Mutating an antibody Fv against a Flavobacterium HEPN domain-containing protein

Target, the HEPN domain-containing protein (residues unprefixed): MEKFREAIIILFASYEIKYSLEKGRSKDKTEHFVFVQSFLQEFEENLESFAQKYFKDNNFSPEAMAEGKRYMEKIIEKLASKV

Starting Fv (heavy chain H: and light chain L:, each numbered sequentially): VH: EVQLVESGGDLVKPGGSLKLSCAASRFFFDVWNNSWVRQTPDKRLEWVATIRARDGAKYYPDSVKGRFTISRDNAKNTLYLQMSSLRSEDTAMYYCARNFYNVPNYWGQGTSVTVSS VL: DVVMTQTPLSLPVSLGDQASISCRSSQSLLDSDGSNDLHWYLQKPGQSPKVLMYKASARRSGVSDRFSGSGSGTDFTLKISRVEAEDLGVYFCSQTLQYPLTFGAGTKLELK

A model of the two together, with the target as the first chain:
């Protein structure tokens, strides 16, 4: 679980950097809305792909998978609050 | 891609009850706001319920308030609509949606509810 | 409640025509951040509605640039520069500024 959370934090940090580099391309709040929709969708997809592989490769129990899912949900909420 | 599948639509008599279900294919269903929207036989769209992800707050129009309850089982990635005291004007195709903020963004295929004597 | 009025309710066209659809709200949809909380949906025959445009003028990713949206406050317009067969269906506007969320009655874009 600790190594899983570390990997999730690295992915989150990479998306914080991606946001800071790309947010300036939107000229107004209307364009920003569409950018955020696509940006958060991409983050969600990458988390899902990573987690499915990690849980399988490390033989996570149902309880561990549920804990990992709850952690990732908090990370999605954190990123969403910054954008 | 987000996929949503509604079920539980049926023919019921006025005053009856029915529970609709919506299964989501995405891993992170419960972090997003969810809505039910219905399409009546005249093809008009009417928002029916929203559940807010961050605190579970529930919102309804006056037309269904007190009769319908939106709920969610996060362990099953499933959204529900419990309907009671059904009326003929509740006859519609019922869609579930995953929202982006308050905008119903991804919609299922719908489940048909008919309320008739 | 915010009433959304669409005109026309039926819009017969030939392929290649320009089409214009109006949506009017009973009160302003301008949010405090300067954006408009009006959105456009397309429902193709036999399908559920799909978001076409957010915030009056921002196309969803993958939507053709033949579609453009304009307007602010209470009056909004969706334009199609050259109608194609894939554009046929019913167009709805909706508002998300306040509860209850409300939709226009729809505009059916159909062949003459």
């Amino acid at each position: 679980m600790e190594k899983f959370r570390e990997a999730i934090i690295i992915l989150f940090a990479s998306y914080e950097i991606k946001y800071s580099l790309e947010k300036g391309r939107s000229k107004d709040k209307t364009e920003h809305f569409v950018f955020v929709q696509s940006f958060l969708q991409e983050f969600e997809e990458n988390l899902e792909s990573f987690a499915q592989k990690y849980f399988k490769d490390n033989n996570f129990s149902p309880e561990a998978m549920a804990e990992g899912k709850r952690y990732m949900e908090k990370i999605i909420e954190k990123l969403a609050s910054k954008v | 891609e987000v996929q949503l599948v509604e079920s539980g639509g049926d023919l019921v008599k006025p005053g009856g009850s029915l529970k609709l279900s919506c299964a989501a294919s995405r891993f992170f269903f419960d972090v997003w706001n969810n809505s039910w929207v219905r399409q009546t036989p005249d093809k008009r769209l009417e928002w029916v319920a929203t559940i807010r992800a961050r605190d579970g707050a529930k919102y309804y129009p006056d037309s269904v308030k007190g009769r319908f309850t939106i709920s969610r089982d996060n362990a099953k990635n499933t959204l529900y609509l419990q309907m009671s005291s059904l009326r003929s004007e509740d006859t519609a195709m019922y869609y579930c949606a995953r929202n982006f903020y308050n905008v119903p963004n991804y919609w299922g295929q719908g489940t048909s509810v008919t309320v008739s004597s | 409640d915010v009433v959304m009025t669409q005109t026309p309710l039926s819009l017969p066209v030939s392929l290649g025509d320009q089409a214009s659809i109006s949506c009017r709200s009973s009160q302003s949809l301008l949010d405090s951040d300067g954006s408009n909380d009006l959105h456009w949906y397309l429902q193709k025959p036999g399908q559920s509605p799909k978001v076409l445009m957010y915030k009056a003028s921002a196309r969803r990713s993958g939507v053709s640039d033949r579609f453009s949206g304009s307007g602010s406050g209470t009056d909004f317009t969706l334009k199609i520069s050259r109608v194609e067969a894939e554009d046929l269906g019913v167009y709805f506007c909706s508002q998300t500024l306040q509860y209850p969320l409300t939709f226009g009655a729809g505009t059916k874009l159909e062949l003459k």

All structures and effects on binding here come from computation, not experiment.

The starting Fv is the first template, the running best against which each variant is compared. In CDR-L2, L:Lys55 rests against Thr30 and Phe33. Should we expect L:K55Y to boost binding?

Prediction: No, expect a steep decline. The tyrosine keeps Phe33 but loses Thr30. L:Tyr54 gains a hydrogen bond to Gln37, but it and L:Ala58 leave Val34, and H:Arg98 loses its bond to Gln41. The rigid ring probably fits this helix less well than a flexible lysine.

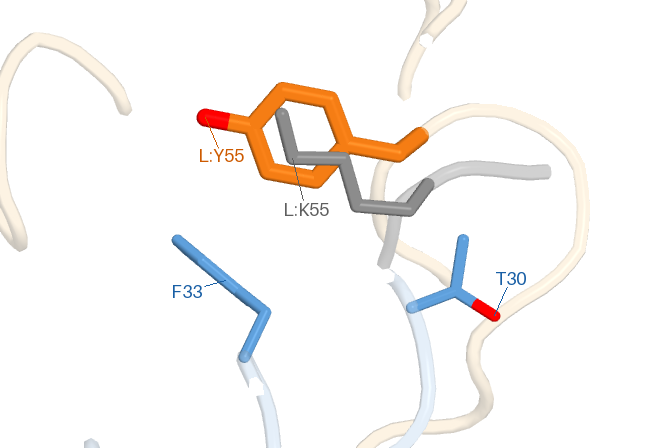
L:K55Y beside Thr30 and Phe33, with the old side chain gray, the new one orange and target residues blue. In every panel, a dashed line is a polar contact in that particular model; the text follows the consensus of the predictions, so the two can differ.

H:Asp30, in CDR-H1, lies near the like-charged Glu73. Suppose someone swapped in H:D30R. Would that be an upgrade for binding?

Prediction: Yes, an upgrade. Arginine lies against Glu73 without forming a salt bridge, so the gain plausibly comes from relieving charge repulsion. This variant becomes the template.

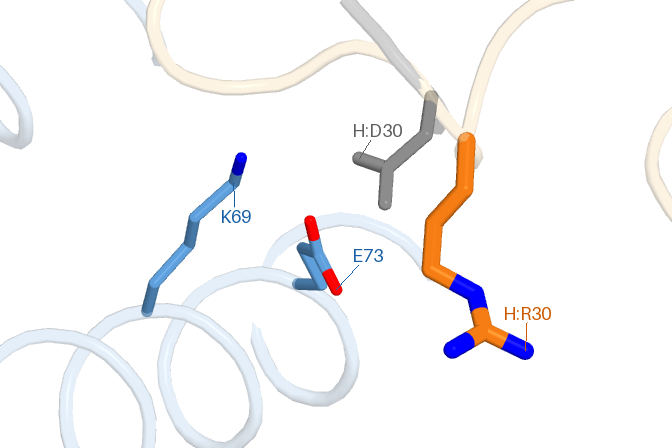
H:D30R with Lys69 and Glu73.

L:Ala58, in CDR-L2, contacts Thr30 and Val34. Is the effect of L:A58G on affinity enhancing, neutral or detrimental?

Prediction: Enhancing. Glycine only grazes those residues and H:Phe28 loses Glu73, but L:Lys55 gains a backbone hydrogen bond to Thr30. Removing the methyl group may let the loop settle against the helix. The template now carries H:D30R/L:A58G.

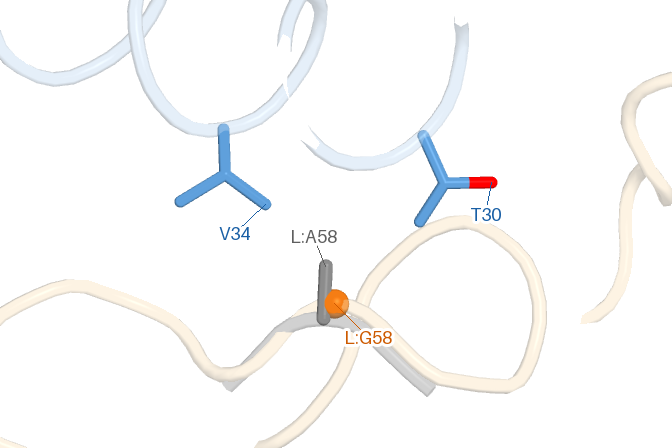
L:A58G with Thr30 and Val34.

H:Ala57, in CDR-H2, has no lasting contact with the target. Is H:A57E likely to harm binding?

Prediction: No, it is likely neutral. Glutamate makes no contact either, and its charge is presumably too distant to matter. The template stays.

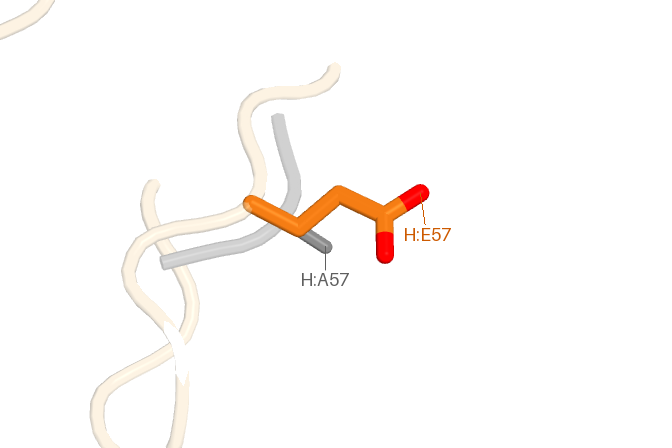
H:A57E, with no target residue near enough to draw.

H:Phe100, in CDR-H3, sits against Phe33, Val36 and Gln37. Is binding lost with H:F100R?

Prediction: Yes, binding declines. Arginine retains Phe33 and Gln37 but gives up Val36, and a new salt bridge from H:Arg30 to Glu73 does not compensate. This largely hydrophobic patch seems to prefer a ring to a charge.

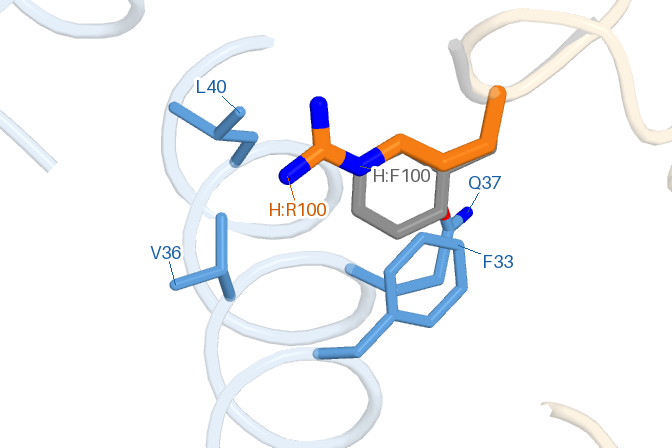
H:F100R with Phe33, Val36, Gln37 and Leu40.

In CDR-H1, H:Phe28 nestles among Glu44, Leu47, Glu48, Lys69, Met72 and Ile76. H:Tyr106, in CDR-H3, hydrogen-bonds to Gln41, and L:Lys55 holds Thr30 and Phe33. Should we expect H:F28I/H:Y106S/L:K55Y to boost binding?

Prediction: No, expect a steep decline. The variant cannot be placed reliably on the target, so its contacts are unknown. L:K55Y was already unfavorable alone, and the cost of the other two mutations cannot be separated.

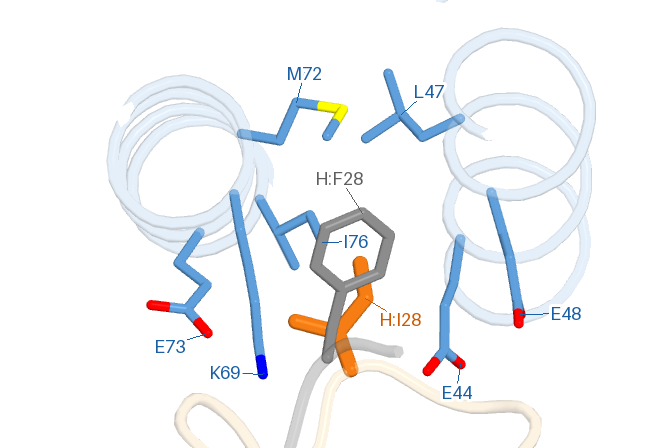
H:F28I, laid onto the template's pose, with Glu44, Leu47, Glu48, Lys69, Met72, Glu73 and Ile76.

Three residues skim the target: H:Asn105 (CDR-H3) at Gln37, L:Ser35 (CDR-L1) at Lys29 and Thr30, and L:Ser61 (CDR-L2) at Ser38. Would swapping in H:N105S/L:S35D/L:S61Q be an upgrade?

Prediction: No, a downgrade. H:Ser105 stays marginal, L:Asp35 meets Lys29, and L:Gln61 hydrogen-bonds to Ser38. H:Tyr106 and L:Asp33 gain hydrogen bonds too, but L:Asp33 loses its packing against Lys29 and L:Lys55 its backbone bond to Thr30. Those losses may outweigh the gains, though no single mutation can be blamed.

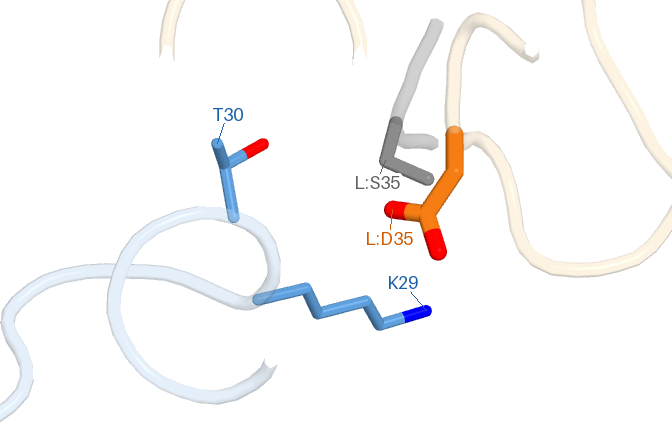
L:S35D with Lys29 and Thr30.

H:Phe28 spans two helical stretches, Glu44 to Glu48 and Lys69 to Ile76. Would you classify H:F28H as enhancing, neutral or detrimental?

Prediction: Detrimental. Histidine touches only Met72, Glu73 and Ile76. Nearby, H:Arg26 loses its salt bridges to Glu45 and Glu48, and H:Phe27 leaves Phe55, although H:Arg30 pairs with Glu77. A smaller, more polar ring apparently cannot fill the space between the helices.

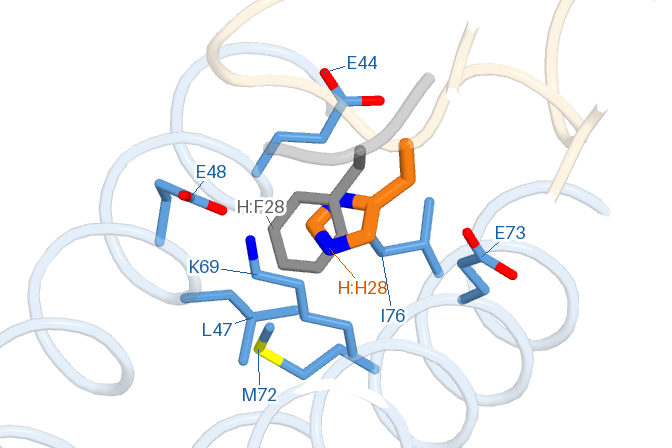
H:F28H with Glu44, Leu47, Glu48, Lys69, Met72, Glu73 and Ile76.

L:Leu30, in CDR-L1, does not consistently reach the target. Is L:L30V likely to be harmful?

Prediction: No, it is likely neutral. Valine also stays clear, and the distant salt bridge from H:Arg26 to Glu45 disappears at no evident cost. The template is unchanged.

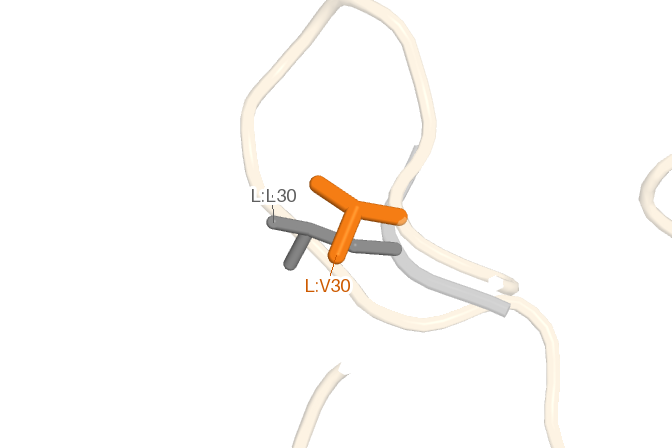
L:L30V, with no target residue in drawing range.

H:Phe100 covers Phe33, Val36 and Gln37. Is binding lost with H:F100Y?

Prediction: No, it is preserved. Tyrosine keeps all three contacts and adds hydrogen bonding to the target backbone at Phe33 and Gln37. The ring seems to be what counts, and the new bonding may merely repay the cost of taking the hydroxyl out of water. The template keeps phenylalanine.

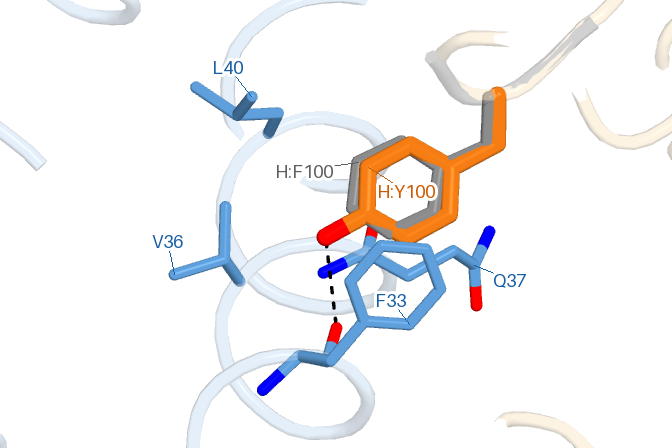
H:F100Y with Phe33, Val36, Gln37 and Leu40.

H:Trp32, in CDR-H1, leans on Glu44 and hydrogen-bonds to it. H:Asn105 brushes Gln37, and L:Gly58 brushes Thr30 and Val34. Should we expect H:W32I/H:N105Q/L:G58T to boost binding?

Prediction: No, expect a large drop. No dependable binding arrangement emerges. Losing the ring at H:32 or crowding the helix at L:58 could each contribute, but neither is isolated here.

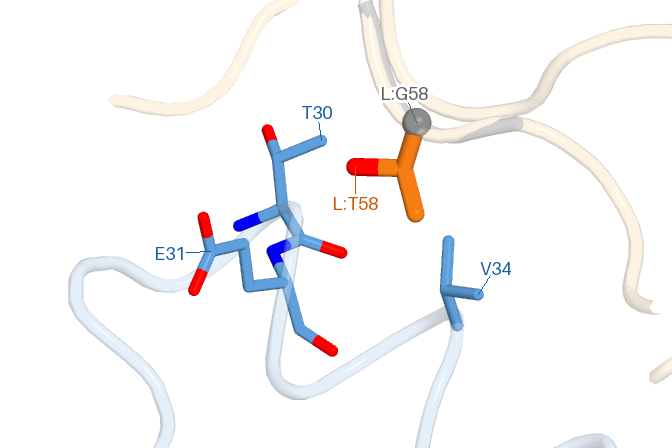
L:G58T, laid onto the template's pose, with Thr30, Glu31 and Val34.

H:Arg30 lies against Glu73. Suppose someone swapped in H:R30Y. Would that be an upgrade?

Prediction: No, more of a wash. Tyrosine makes the same contact, and H:Phe28 regains Glu73. Since an uncharged residue serves as well, the earlier gain probably owes more to removing aspartate than to adding positive charge. Arginine stays.

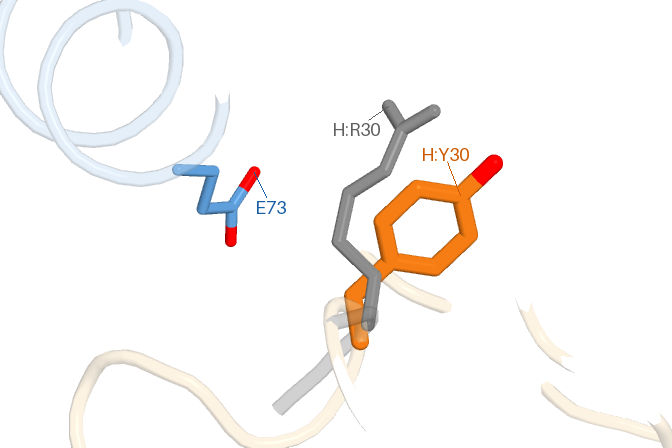
H:R30Y with Glu73.

H:Arg52, in CDR-H2, makes no persistent target contact. Is H:R52E enhancing, neutral or detrimental for affinity?

Prediction: Neutral. Glutamate does not engage the target either, which probably explains why even a charge reversal is tolerated. It is not carried forward.

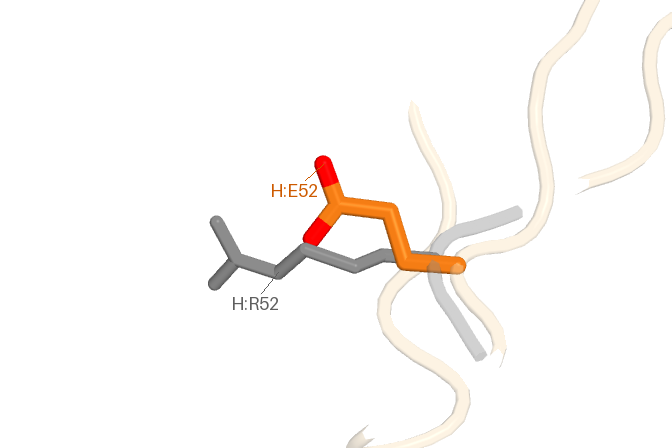
H:R52E, with no target residue close enough to show.

H:Val31 (CDR-H1) touches Glu73 and Glu77, H:Arg98 (CDR-H3) forms a salt bridge with Glu44, and L:Ser35 skims Lys29 and Thr30. Is H:V31I/H:R98L/L:S35R likely to be harmful?

Prediction: Yes, likely harmful. H:Ile31 adds Ile76, and L:Arg35 contacts Phe33 and bonds to the Lys29 backbone, but H:Leu98 lets go of the target. H:Arg26 trades Glu45 and Glu48 for Glu44, and H:Phe27 leaves Phe55. The lost H:Arg98 salt bridge is a plausible cause, though not tested alone.

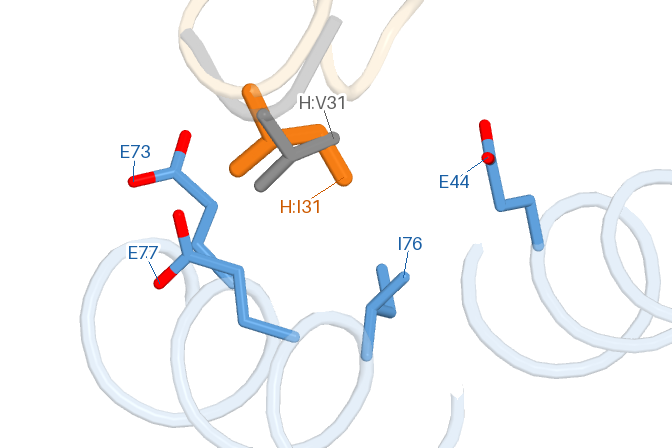
H:V31I with Glu44, Glu73, Ile76 and Glu77.

Among the neighbors of H:Phe28 are the hydrophobic Leu47, Met72 and Ile76. Is binding lost with H:F28N?

Prediction: Yes, binding declines. Asparagine replaces all of the ring's packing with a hydrogen bond to Glu73, and L:Lys55 loses its backbone bond to Thr30. As with histidine, a smaller polar residue seems a poor substitute, even though H:Arg30 gains a salt bridge, here to Glu73.

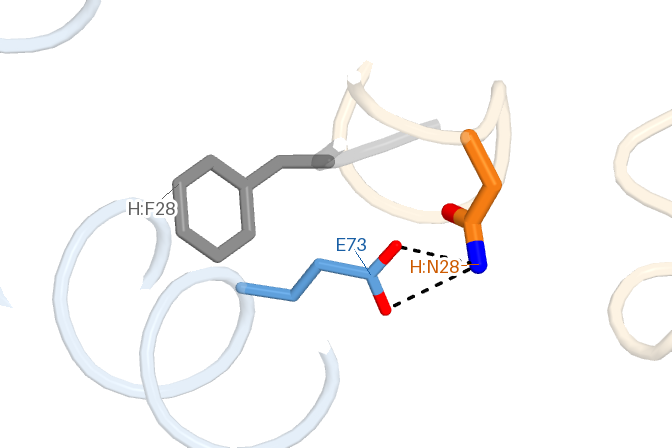
H:F28N near Glu73, with the old binder laid onto the new pose.

H:Asn34 (CDR-H1) and H:Asn99 (CDR-H3) lack stable target contacts, while H:Tyr101 (CDR-H3) rests against Phe33. Should we expect H:N34M/H:N99D/H:Y101R to boost binding?

Prediction: Yes, a boost is likely. H:Arg101 keeps Phe33 and hydrogen-bonds to the backbone of Val83, at the end of the target chain. H:Phe28 gains a backbone bond to Glu44 and contact with Glu73, while H:Arg26 loses both salt bridges and H:Phe27 leaves Glu48. H:Met34 and H:Asp99 stay off the target but could reshape the loops, so the credit is shared. All three join the template.

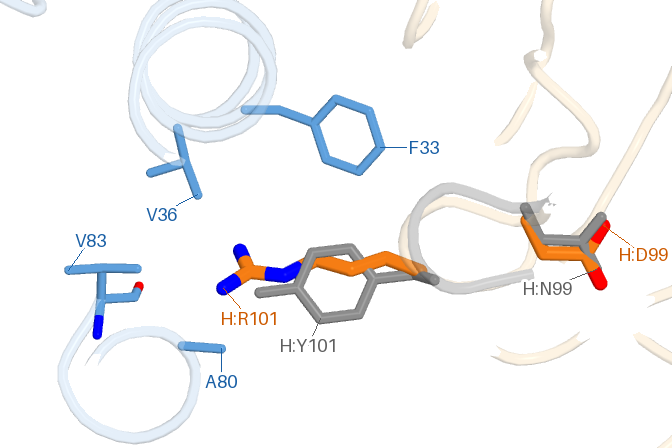
H:Y101R and H:N99D with Phe33, Val36, Ala80 and Val83.

H:Arg101 now links Phe33 with the Val83 backbone. Would swapping in H:R101T be an upgrade?

Prediction: No, a downgrade. Threonine still touches Phe33 but loses the bond to Val83, presumably because it is too short. This supports a role for the arginine's reach, and the template keeps it.

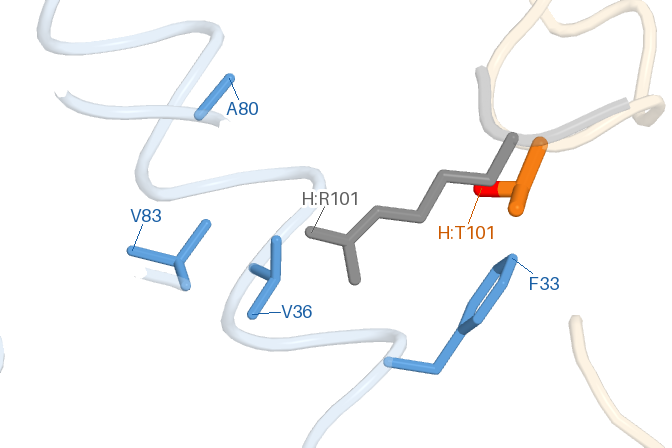
H:R101T with Phe33, Val36, Ala80 and Val83.

H:Trp32 both contacts and hydrogen-bonds to Glu44. Is H:W32F enhancing, neutral or detrimental?

Prediction: Neutral. Phenylalanine keeps the packing without the hydrogen bond, and H:Tyr106 loses its bond to Gln41. Neither bond appears essential, and an aromatic face against Glu44 may suffice. Tryptophan stays.

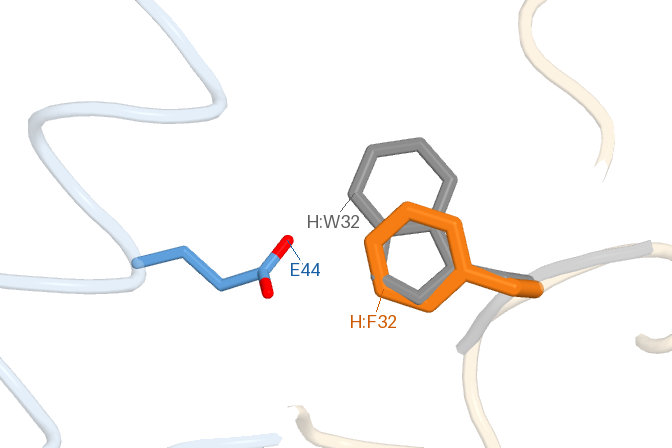
H:W32F with Glu44.

The best design carries H:D30R/H:N34M/H:N99D/H:Y101R/L:A58G. It is predicted to bind far better than the starting Fv, through a confidently modelled interface.

Final sequence: VH: EVQLVESGGDLVKPGGSLKLSCAASRFFFRVWNMSWVRQTPDKRLEWVATIRARDGAKYYPDSVKGRFTISRDNAKNTLYLQMSSLRSEDTAMYYCARDFRNVPNYWGQGTSVTVSS VL: DVVMTQTPLSLPVSLGDQASISCRSSQSLLDSDGSNDLHWYLQKPGQSPKVLMYKASGRRSGVSDRFSGSGSGTDFTLKISRVEAEDLGVYFCSQTLQYPLTFGAGTKLELK

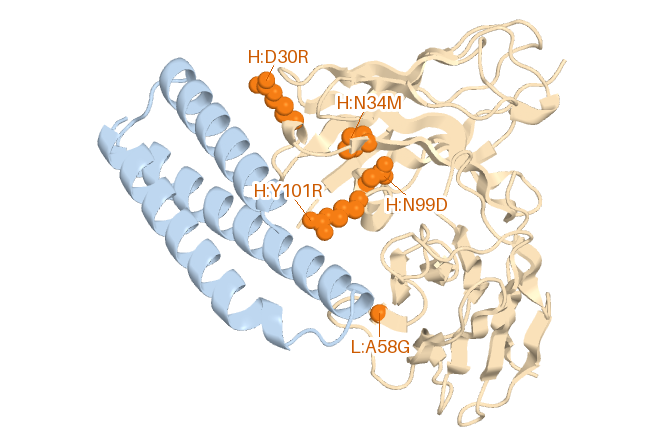
The final complex, with the target pale blue, the binder pale orange and the side chains that differ from the start as orange spheres.

The predictions favor two aromatic anchors: phenylalanine at H:28, among Leu47, Met72 and Ile76, and phenylalanine or tyrosine at H:100, over Phe33, Val36 and Gln37. Glu44 is well served by either tryptophan or phenylalanine at H:32 and, on less direct evidence, by arginine at H:98. Arginine or tyrosine suits H:30 beside Glu73, and arginine at H:101 reaches the Val83 backbone. On the light chain, lysine at L:55 and glycine at L:58 fit the helix around Thr30.

The same predictions argue against aspartate at H:30, small polar residues at H:28, arginine at H:100, a short side chain at H:101 and tyrosine at L:55. The single mutations away from the interface, at H:52, H:57 and L:30, offer no expected gain, and extra hydrogen bonds do not by themselves promise tighter binding.